Side-chain replacements in a nanobody against a Trichinella immunoglobulin domain protein

The target, a putative immunoglobulin domain protein from Trichinella: MWLKENVSVTALSSAEMRGELQLRCDAEGYDEPLYRWYHNGHRLRRSERVTWRGRRLTVHAVTVHDNGVYSCEAENSAGIVRSFEDYVLSLPVR

The starting nanobody (VHH): DVQLVESGGGLVQAGGSLRLSCAASGFTISDYYMYWGRQAPGKGREWVSGIFPGSDYTAYASSVKGRFTISRDNAKNTLYLQMNNLKPEDTALYYCVKVEVIYSDGGATVGSKFYWGQGTQVTVSS

Backbone model:
Amino acid sequence: MWLKENVSVTALSSAEMRGELQLRCDAEGYDEPLYRWYHNGHRLRRSERVTWRGRRLTVHAVTVHDNGVYSCEAENSAGIVRSFEDYVLSLPVR
Amino acid sequence: DVQLVESGGGLVQAGGSLRLSCAASGFTISDYYMYWGRQAPGKGREWVSGIFPGSDYTAYASSVKGRFTISRDNAKNTLYLQMNNLKPEDTALYYCVKVEVIYSDGGATVGSKFYWGQGTQVTVSS
């Protein structure tokens, strides 16, 4: 069982106003980690707009209110790692 | 050229306070997302606190919320981290980070580029 340090959050596609933000938590480990997602340090909750499956987070219909830092945690039997190189969403304000 | 120079670290007893500074050159700090990170000996890097462009919205890691305050002085182009009620677990190399968002021709966010300072050491003794 192992879990690599220095996890990154990577965009899977470009994000634009009212579009879809798709992020991946680039953790490496065995066994396969469980994932948690954060926006500006606050734990994200599932909703119609905010979903995730494993290492992939999707935020639908993004607006300037979704701007900020997206980070993740990955946990397996070897431990917990928090992402360091986080993703910053910065849609234009008007 | 982007440069980030941290200062204000040192040795302090638990319960004490320090104020870190990050003097920035080559860009205007209020135009970019900036944050403080830290790395304790033998550990990975940890995000501590960030401040967003255009507004004074700030965010904190749960381990420091209520004790640390991020701020900036736009006239001095300097980012600050006020650290109060310091604990031994706050011992780390602290560094500031500028994040440059990369946009497509259509204005969509496509990525980020990170610029790092060299850091300033904070050591908290019990």

The site is made mostly of loops. Its core is the target stretch from Phe84 to Ser90, which the nanobody meets with CDR3, CDR1 Tyr33 and a framework patch of Arg45, Tyr95 and Trp116 gathered around target Phe84. CDR3 also reaches target Ser14, Ala15 and Glu16, while CDR2 covers target Asn40, Gly68 and Val69. Residues are numbered sequentially along each chain, not by an antibody scheme.

All the structures and changes in binding described here come from computation, not from measurement. Each candidate is built on and compared with the reference, meaning the best design so far, which at first is the starting nanobody.

1. Y57G in CDR2 has a neutral predicted effect. Binder Tyr57 lies against target Asn40 and hydrogen bonds to it, whereas glycine keeps no lasting contact with the target. Since the whole side chain can go at no apparent cost, this contact probably contributes little in the starting design. The reference stays as it is, with Tyr57.

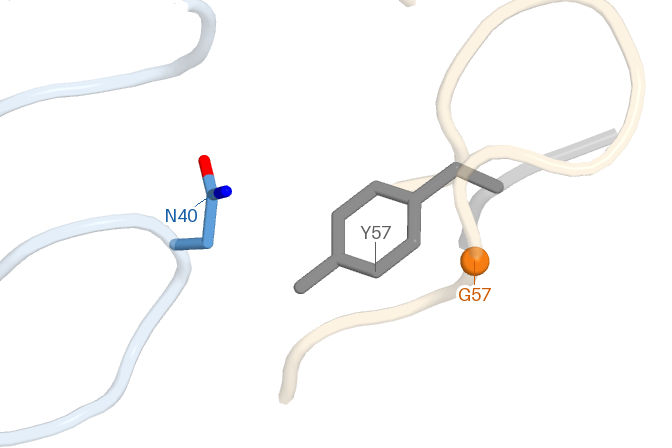
Y57G beside target Asn40, with the old side chain in gray, the new residue in orange and the target in blue. Each close-up shows one of several predicted models, with close polar atoms joined by dashes; the text counts only contacts that most of the models share.

2. For S112D in CDR3, the predicted effect is negative. Binder Ser112 only grazes target Val88, and with aspartate the nanobody cannot be placed reliably, so there are no new contacts to read. One possible reason is that a negative charge is unwelcome near target Asp86 and the nonpolar Val88. The replacement is dropped.

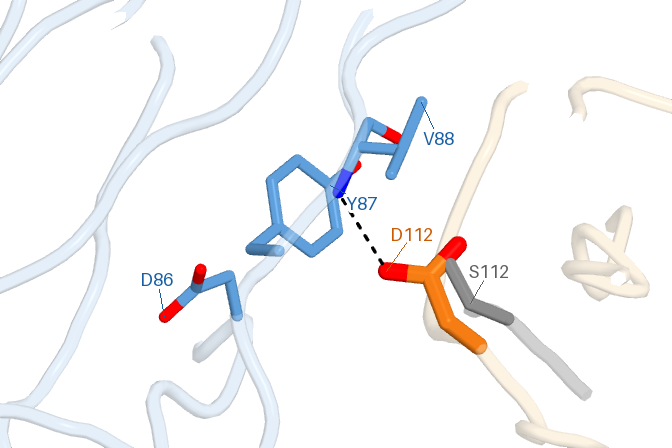
S112D with target Asp86, Tyr87 and Val88.

3. V101L, also in CDR3, gives a negative predicted effect. Binder Val101 rests against target Ser90, while the leucine candidate has no dependable binding geometry. Leucine is also hydrophobic but reaches farther, which suggests that room beside this part of the target is limited. The reference is unchanged.

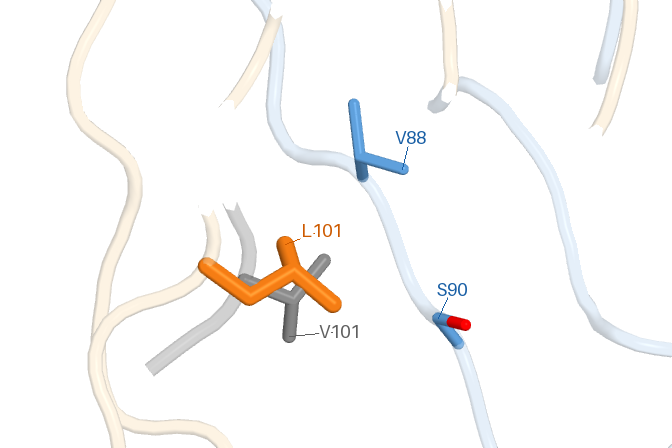
V101L next to target Val88 and Ser90.

4. This candidate combines Y33R and Y35I in CDR1 with Y57W in CDR2, and its predicted effect is negative. In the reference, binder Tyr33 covers target Val69 and Val88, Tyr35 brushes target Phe84, and Tyr57 engages target Asn40. The new complex is too uncertain to interpret. Arginine seems a poor match for two valines, but no single replacement can be blamed, and none is kept.

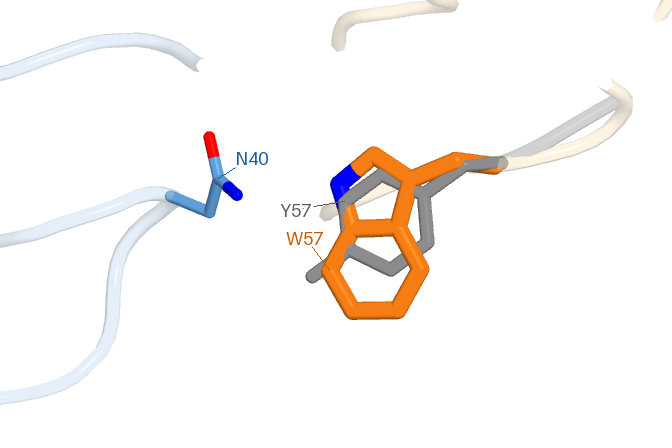
Y57W near target Asn40, with the candidate laid onto the reference pose.

5. The predicted effect of F52V in CDR2 is negative. The ring of binder Phe52 spans target Asn40, Gly68 and Val69, and with valine the nanobody's placement becomes doubtful. A short, branched side chain probably cannot cover the same surface, so hydrophobicity alone seems insufficient here. The reference keeps Phe52.

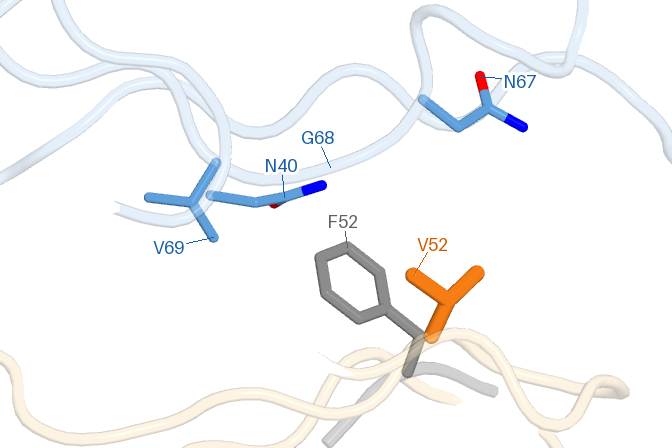
F52V facing target Asn40, Asn67, Gly68 and Val69.

6. With T109I in CDR3, the predicted effect is negative. Binder Thr109 forms a backbone-to-backbone hydrogen bond with target Ala15 and leans on target Tyr87. The isoleucine candidate yields no trustworthy arrangement. Isoleucine could in principle make the same backbone bond, so the cause presumably lies in the side chain, either its extra bulk or its missing hydroxyl. It is not carried forward.

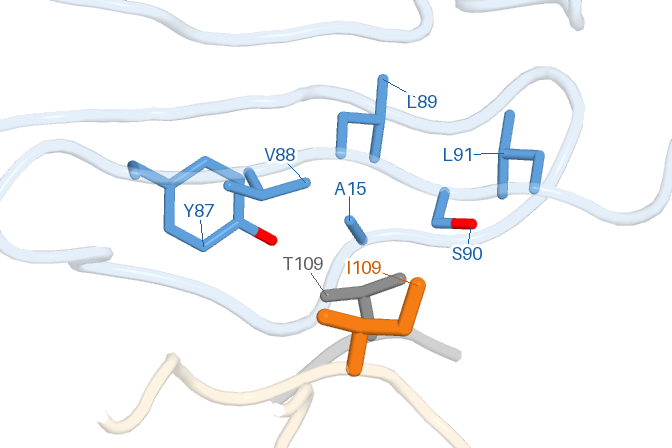
T109I among target Ala15 and Tyr87 through Leu91.

7. V101S, T109V and S112N come together in CDR3, and the predicted effect is strongly positive. Where binder Val101 simply touched target Ser90, Ser101 hydrogen bonds to the backbone of target Val88 and Ser90. Binder Val109 keeps the backbone bond to target Ala15 and shifts its packing from target Tyr87 to Leu89. Binder Asn112 goes well beyond serine's glancing contact, settling against target Tyr87 and Val88 and hydrogen bonding to the Val88 backbone. The likely lesson is that this target stretch, despite its hydrophobic side chains, offers backbone groups to small, neutral polar partners. Valine is also close to threonine in size, hinting that bulk was the trouble with isoleucine. The credit cannot be divided among the three, and all enter the new reference.

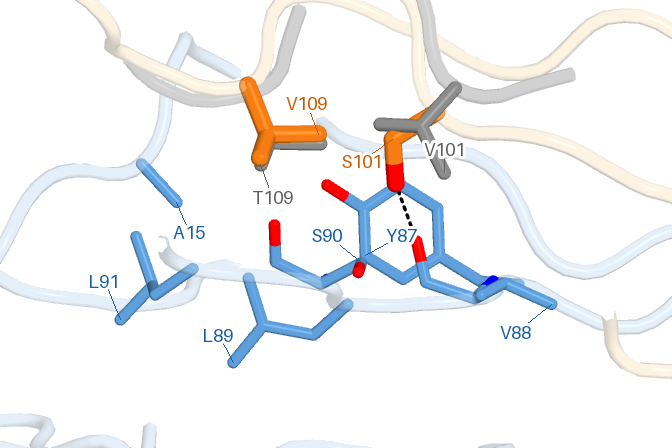
T109V and V101S with target Ala15 and Tyr87 through Leu91.

8. Y103N in CDR3 has a positive predicted effect. Binder Tyr103 presses on target Ser90 and hydrogen bonds to both its side chain and its backbone, and Asn103 retains only the backbone bond. Elsewhere, however, binder Tyr33 gains packing against target Asp86, and binder Ser101 and Val109 both close in on target Ser90. Removing the large ring may let the neighbouring residues seat better. This candidate becomes the reference.

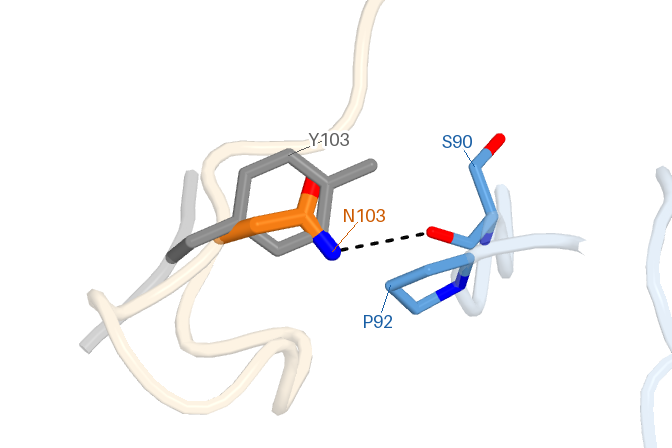
Y103N beside target Ser90 and Pro92.

9. For Y33I and Y35P in CDR1 plus S101P in CDR3, the predicted effect is strongly negative. In the current reference, binder Tyr33 hydrogen bonds to target Asp86, Tyr35 lies on target Phe84 and bonds to its backbone, and Ser101 bonds to the backbone of target Val88 and Ser90. The candidate has no credible docked position. None of the new side chains can hydrogen bond, and the prolines may also distort the nanobody's backbone. All three are discarded.

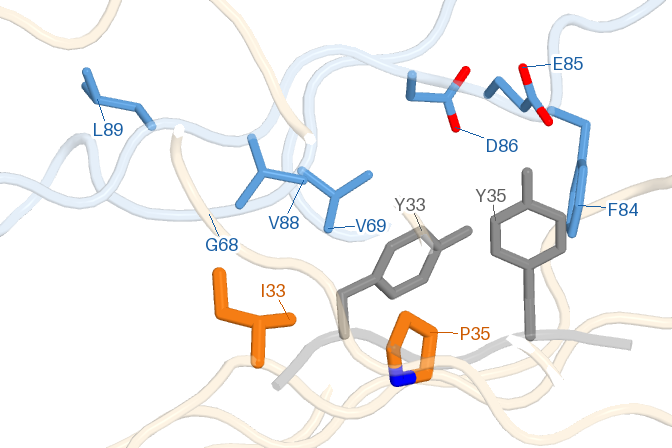
Y33I and Y35P with target residues including Val69, Phe84, Asp86 and Val88.

10. Y33F in CDR1, joined by S101A and F114P in CDR3, produces a large negative predicted effect. The first two replacements remove the hydroxyls that the binder offers to target Asp86 and to the backbone of target Val88 and Ser90. The third removes a ring resting on target Glu85. No reliable complex emerges, so the lost hydrogen bonds are a plausible cause that cannot be separated from the proline. The reference stands.

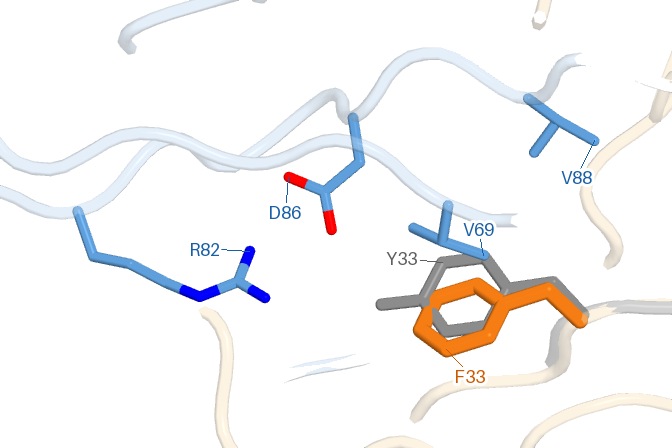
Y33F near target Val69, Arg82, Asp86 and Val88, with the candidate superimposed on the reference pose.

11. The CDR3 replacements S101P, N112S and F114T have a strongly negative predicted effect. Binder Ser101 and Asn112 both hold the backbone of target Val88 in the reference, and binder Phe114 lies along target Glu85. Where the candidate would sit is unclear. Proline has no hydrogen bond donor and serine has less reach than asparagine, so the hold on that backbone probably suffers, though the lost ring may matter too. Nothing is kept.

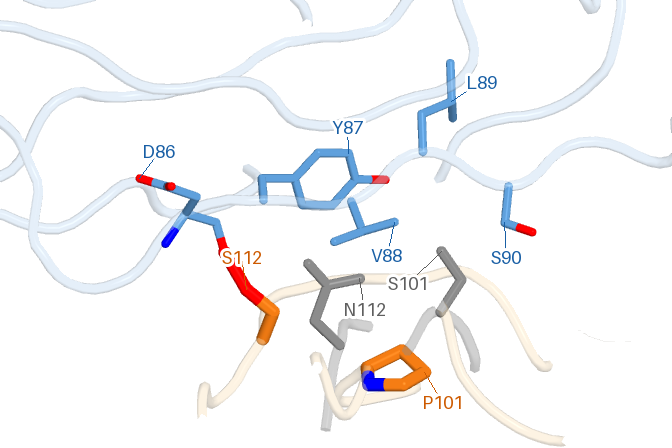
N112S and S101P along target Asp86 through Ser90.

12. With V109N, N112Y and F114H, all in CDR3, the predicted effect is negative and large. The reference has binder Val109 against target Leu89 and Ser90, Asn112 against target Tyr87 and Val88, and Phe114 against target Glu85. The candidate's contacts cannot be established. A polar amide beside leucine, or a bulky ring in asparagine's place, could each be responsible, but neither is tested alone. The reference is retained.

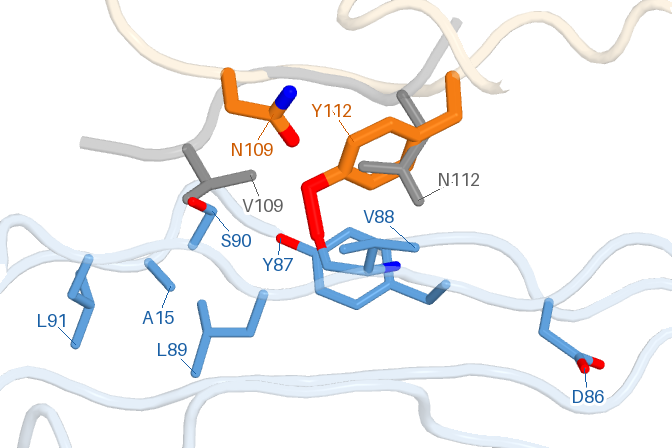
N112Y and V109N with target Ala15 and Asp86 through Leu91.

13. Y35R in CDR1 accompanies S101L and F114Y in CDR3, for a strongly negative predicted effect. The binder gives up the tyrosine on target Phe84 and the serine bonded to the target backbone, and adds a hydroxyl to the ring beside target Glu85. The resulting pose is unreliable. Leucine at binder position 101 was already unfavourable alone in candidate 3, making it a reasonable suspect, though not necessarily the only one. The candidate is set aside.

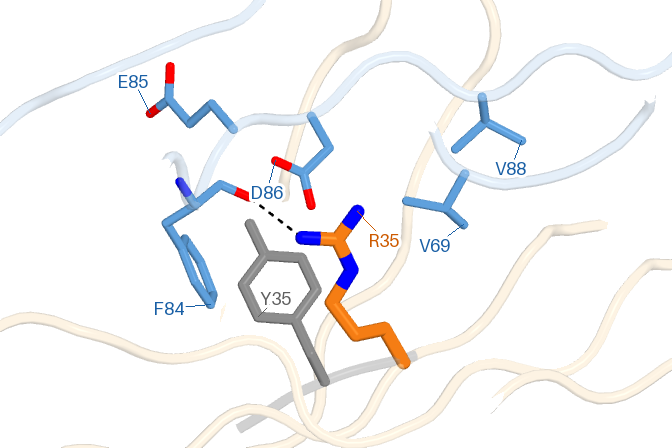
Y35R near target Val69, Phe84, Glu85, Asp86 and Val88.

14. Y33F by itself, in CDR1, has a strongly negative predicted effect. Binder Phe33 still covers target Val69 and Val88, but both the hydrogen bond and the packing with target Asp86 disappear. The loss extends to CDR3, where binder Ser101 no longer bonds to the backbone of target Val88 and Ser90 or rests against Ser90. Only a hydroxyl has been removed, so this candidate isolates its importance. It appears to help align the target stretch with CDR3. Tyr33 stays in the reference.

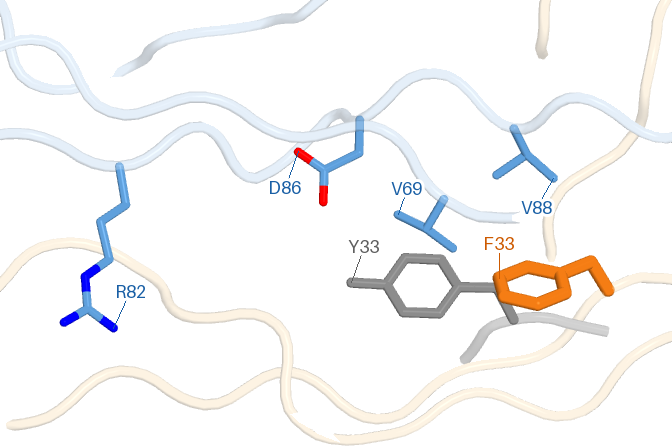
Y33F with target Val69, Arg82, Asp86 and Val88.

15. When Y33Q in CDR1 is combined with S101A and F114M in CDR3, the predicted effect is strongly negative. No convincing complex is available to show new contacts. Glutamine can hydrogen bond, but it lacks the ring that binder Tyr33 lays over target Val69 and Val88. Alanine cannot reproduce the side-chain bonds of binder Ser101, and methionine puts a flexible chain in place of the ring on target Glu85. Any of these might contribute, and none is adopted.

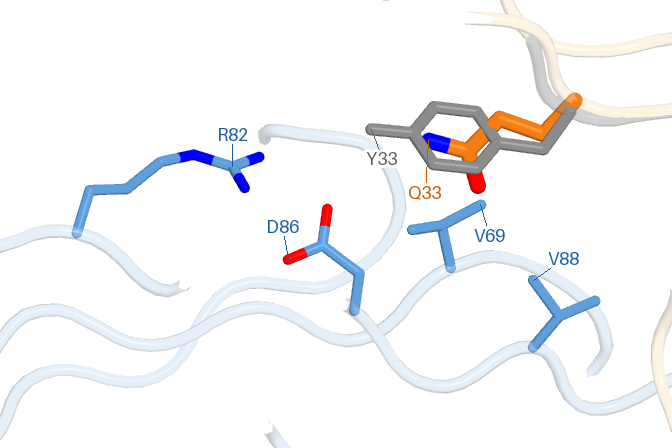
Y33Q near target Val69, Arg82, Asp86 and Val88, with the candidate overlaid on the reference pose.

16. For F52Y in CDR2, the predicted effect is positive. In the reference, binder Phe52 sits on target Asn40 and Val69. Tyr52 preserves those contacts and extends to target Gly41. No new hydrogen bond appears, so the gain may come from fuller coverage of this loop, which would also fit the negative result for the smaller valine. This candidate becomes the reference.

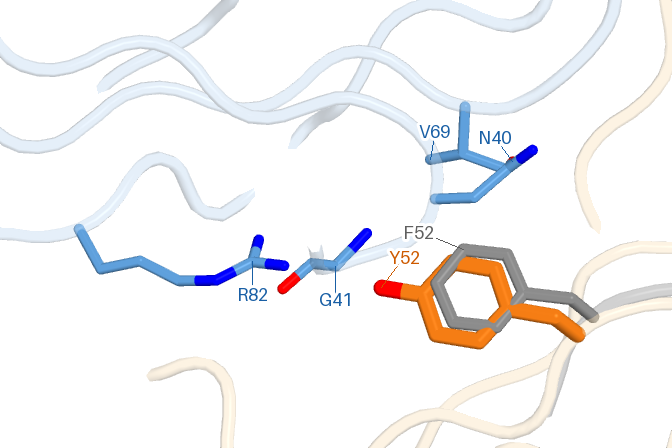
F52Y facing target Asn40, Gly41, Val69 and Arg82.

The best design overall is candidate 16, which carries F52Y, V101S, Y103N, T109V and S112N. Its predicted binding is far better than that of the starting nanobody, and its interface is modelled with confidence.

Its sequence: DVQLVESGGGLVQAGGSLRLSCAASGFTISDYYMYWGRQAPGKGREWVSGIYPGSDYTAYASSVKGRFTISRDNAKNTLYLQMNNLKPEDTALYYCVKVESINSDGGAVVGNKFYWGQGTQVTVSS

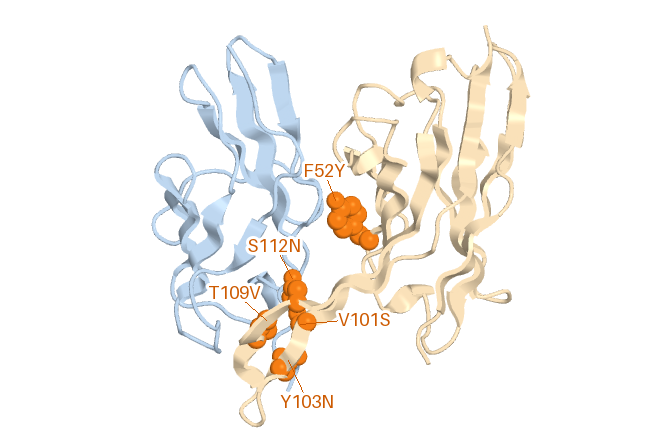
The whole final complex, with the target in pale blue, the binder in pale orange and the side chains that differ from the start as orange spheres.

What the predictions favor against this target is, first, a binder that hydrogen bonds to the backbone of target Val88 and Ser90 through compact, uncharged side chains. Binder Ser101, Asn103 and Asn112 fill that role, while Val109 pairs with the backbone of target Ala15 and rests against target Leu89 and Ser90. Of these, only Asn103 is shown to help alone, and the others are supported as a set.

The predictions also favor aromatic residues around that core. Binder position 33 needs tyrosine, with its ring on target Val69 and Val88 and its hydroxyl at target Asp86. Binder position 52 prefers a ring, tyrosine being the best of those tried, over target Asn40, Gly41 and Val69. In the final model, binder Tyr35, Arg45, Trp47 and Trp116 surround target Phe84, and target Glu85 forms a salt bridge with binder Arg45 and touches binder Phe114, although none of these positions is tested alone. Binder Tyr57 looks dispensable, at least in the starting design.

The single replacements to avoid in the binder are those that remove the hydroxyl at 33, shrink the ring at 52 to valine, or put leucine at 101, isoleucine at 109 or aspartate at 112. Combinations that introduce proline at the interface, or that replace Phe114 together with Ser101 or Asn112, are also predicted to bind much worse.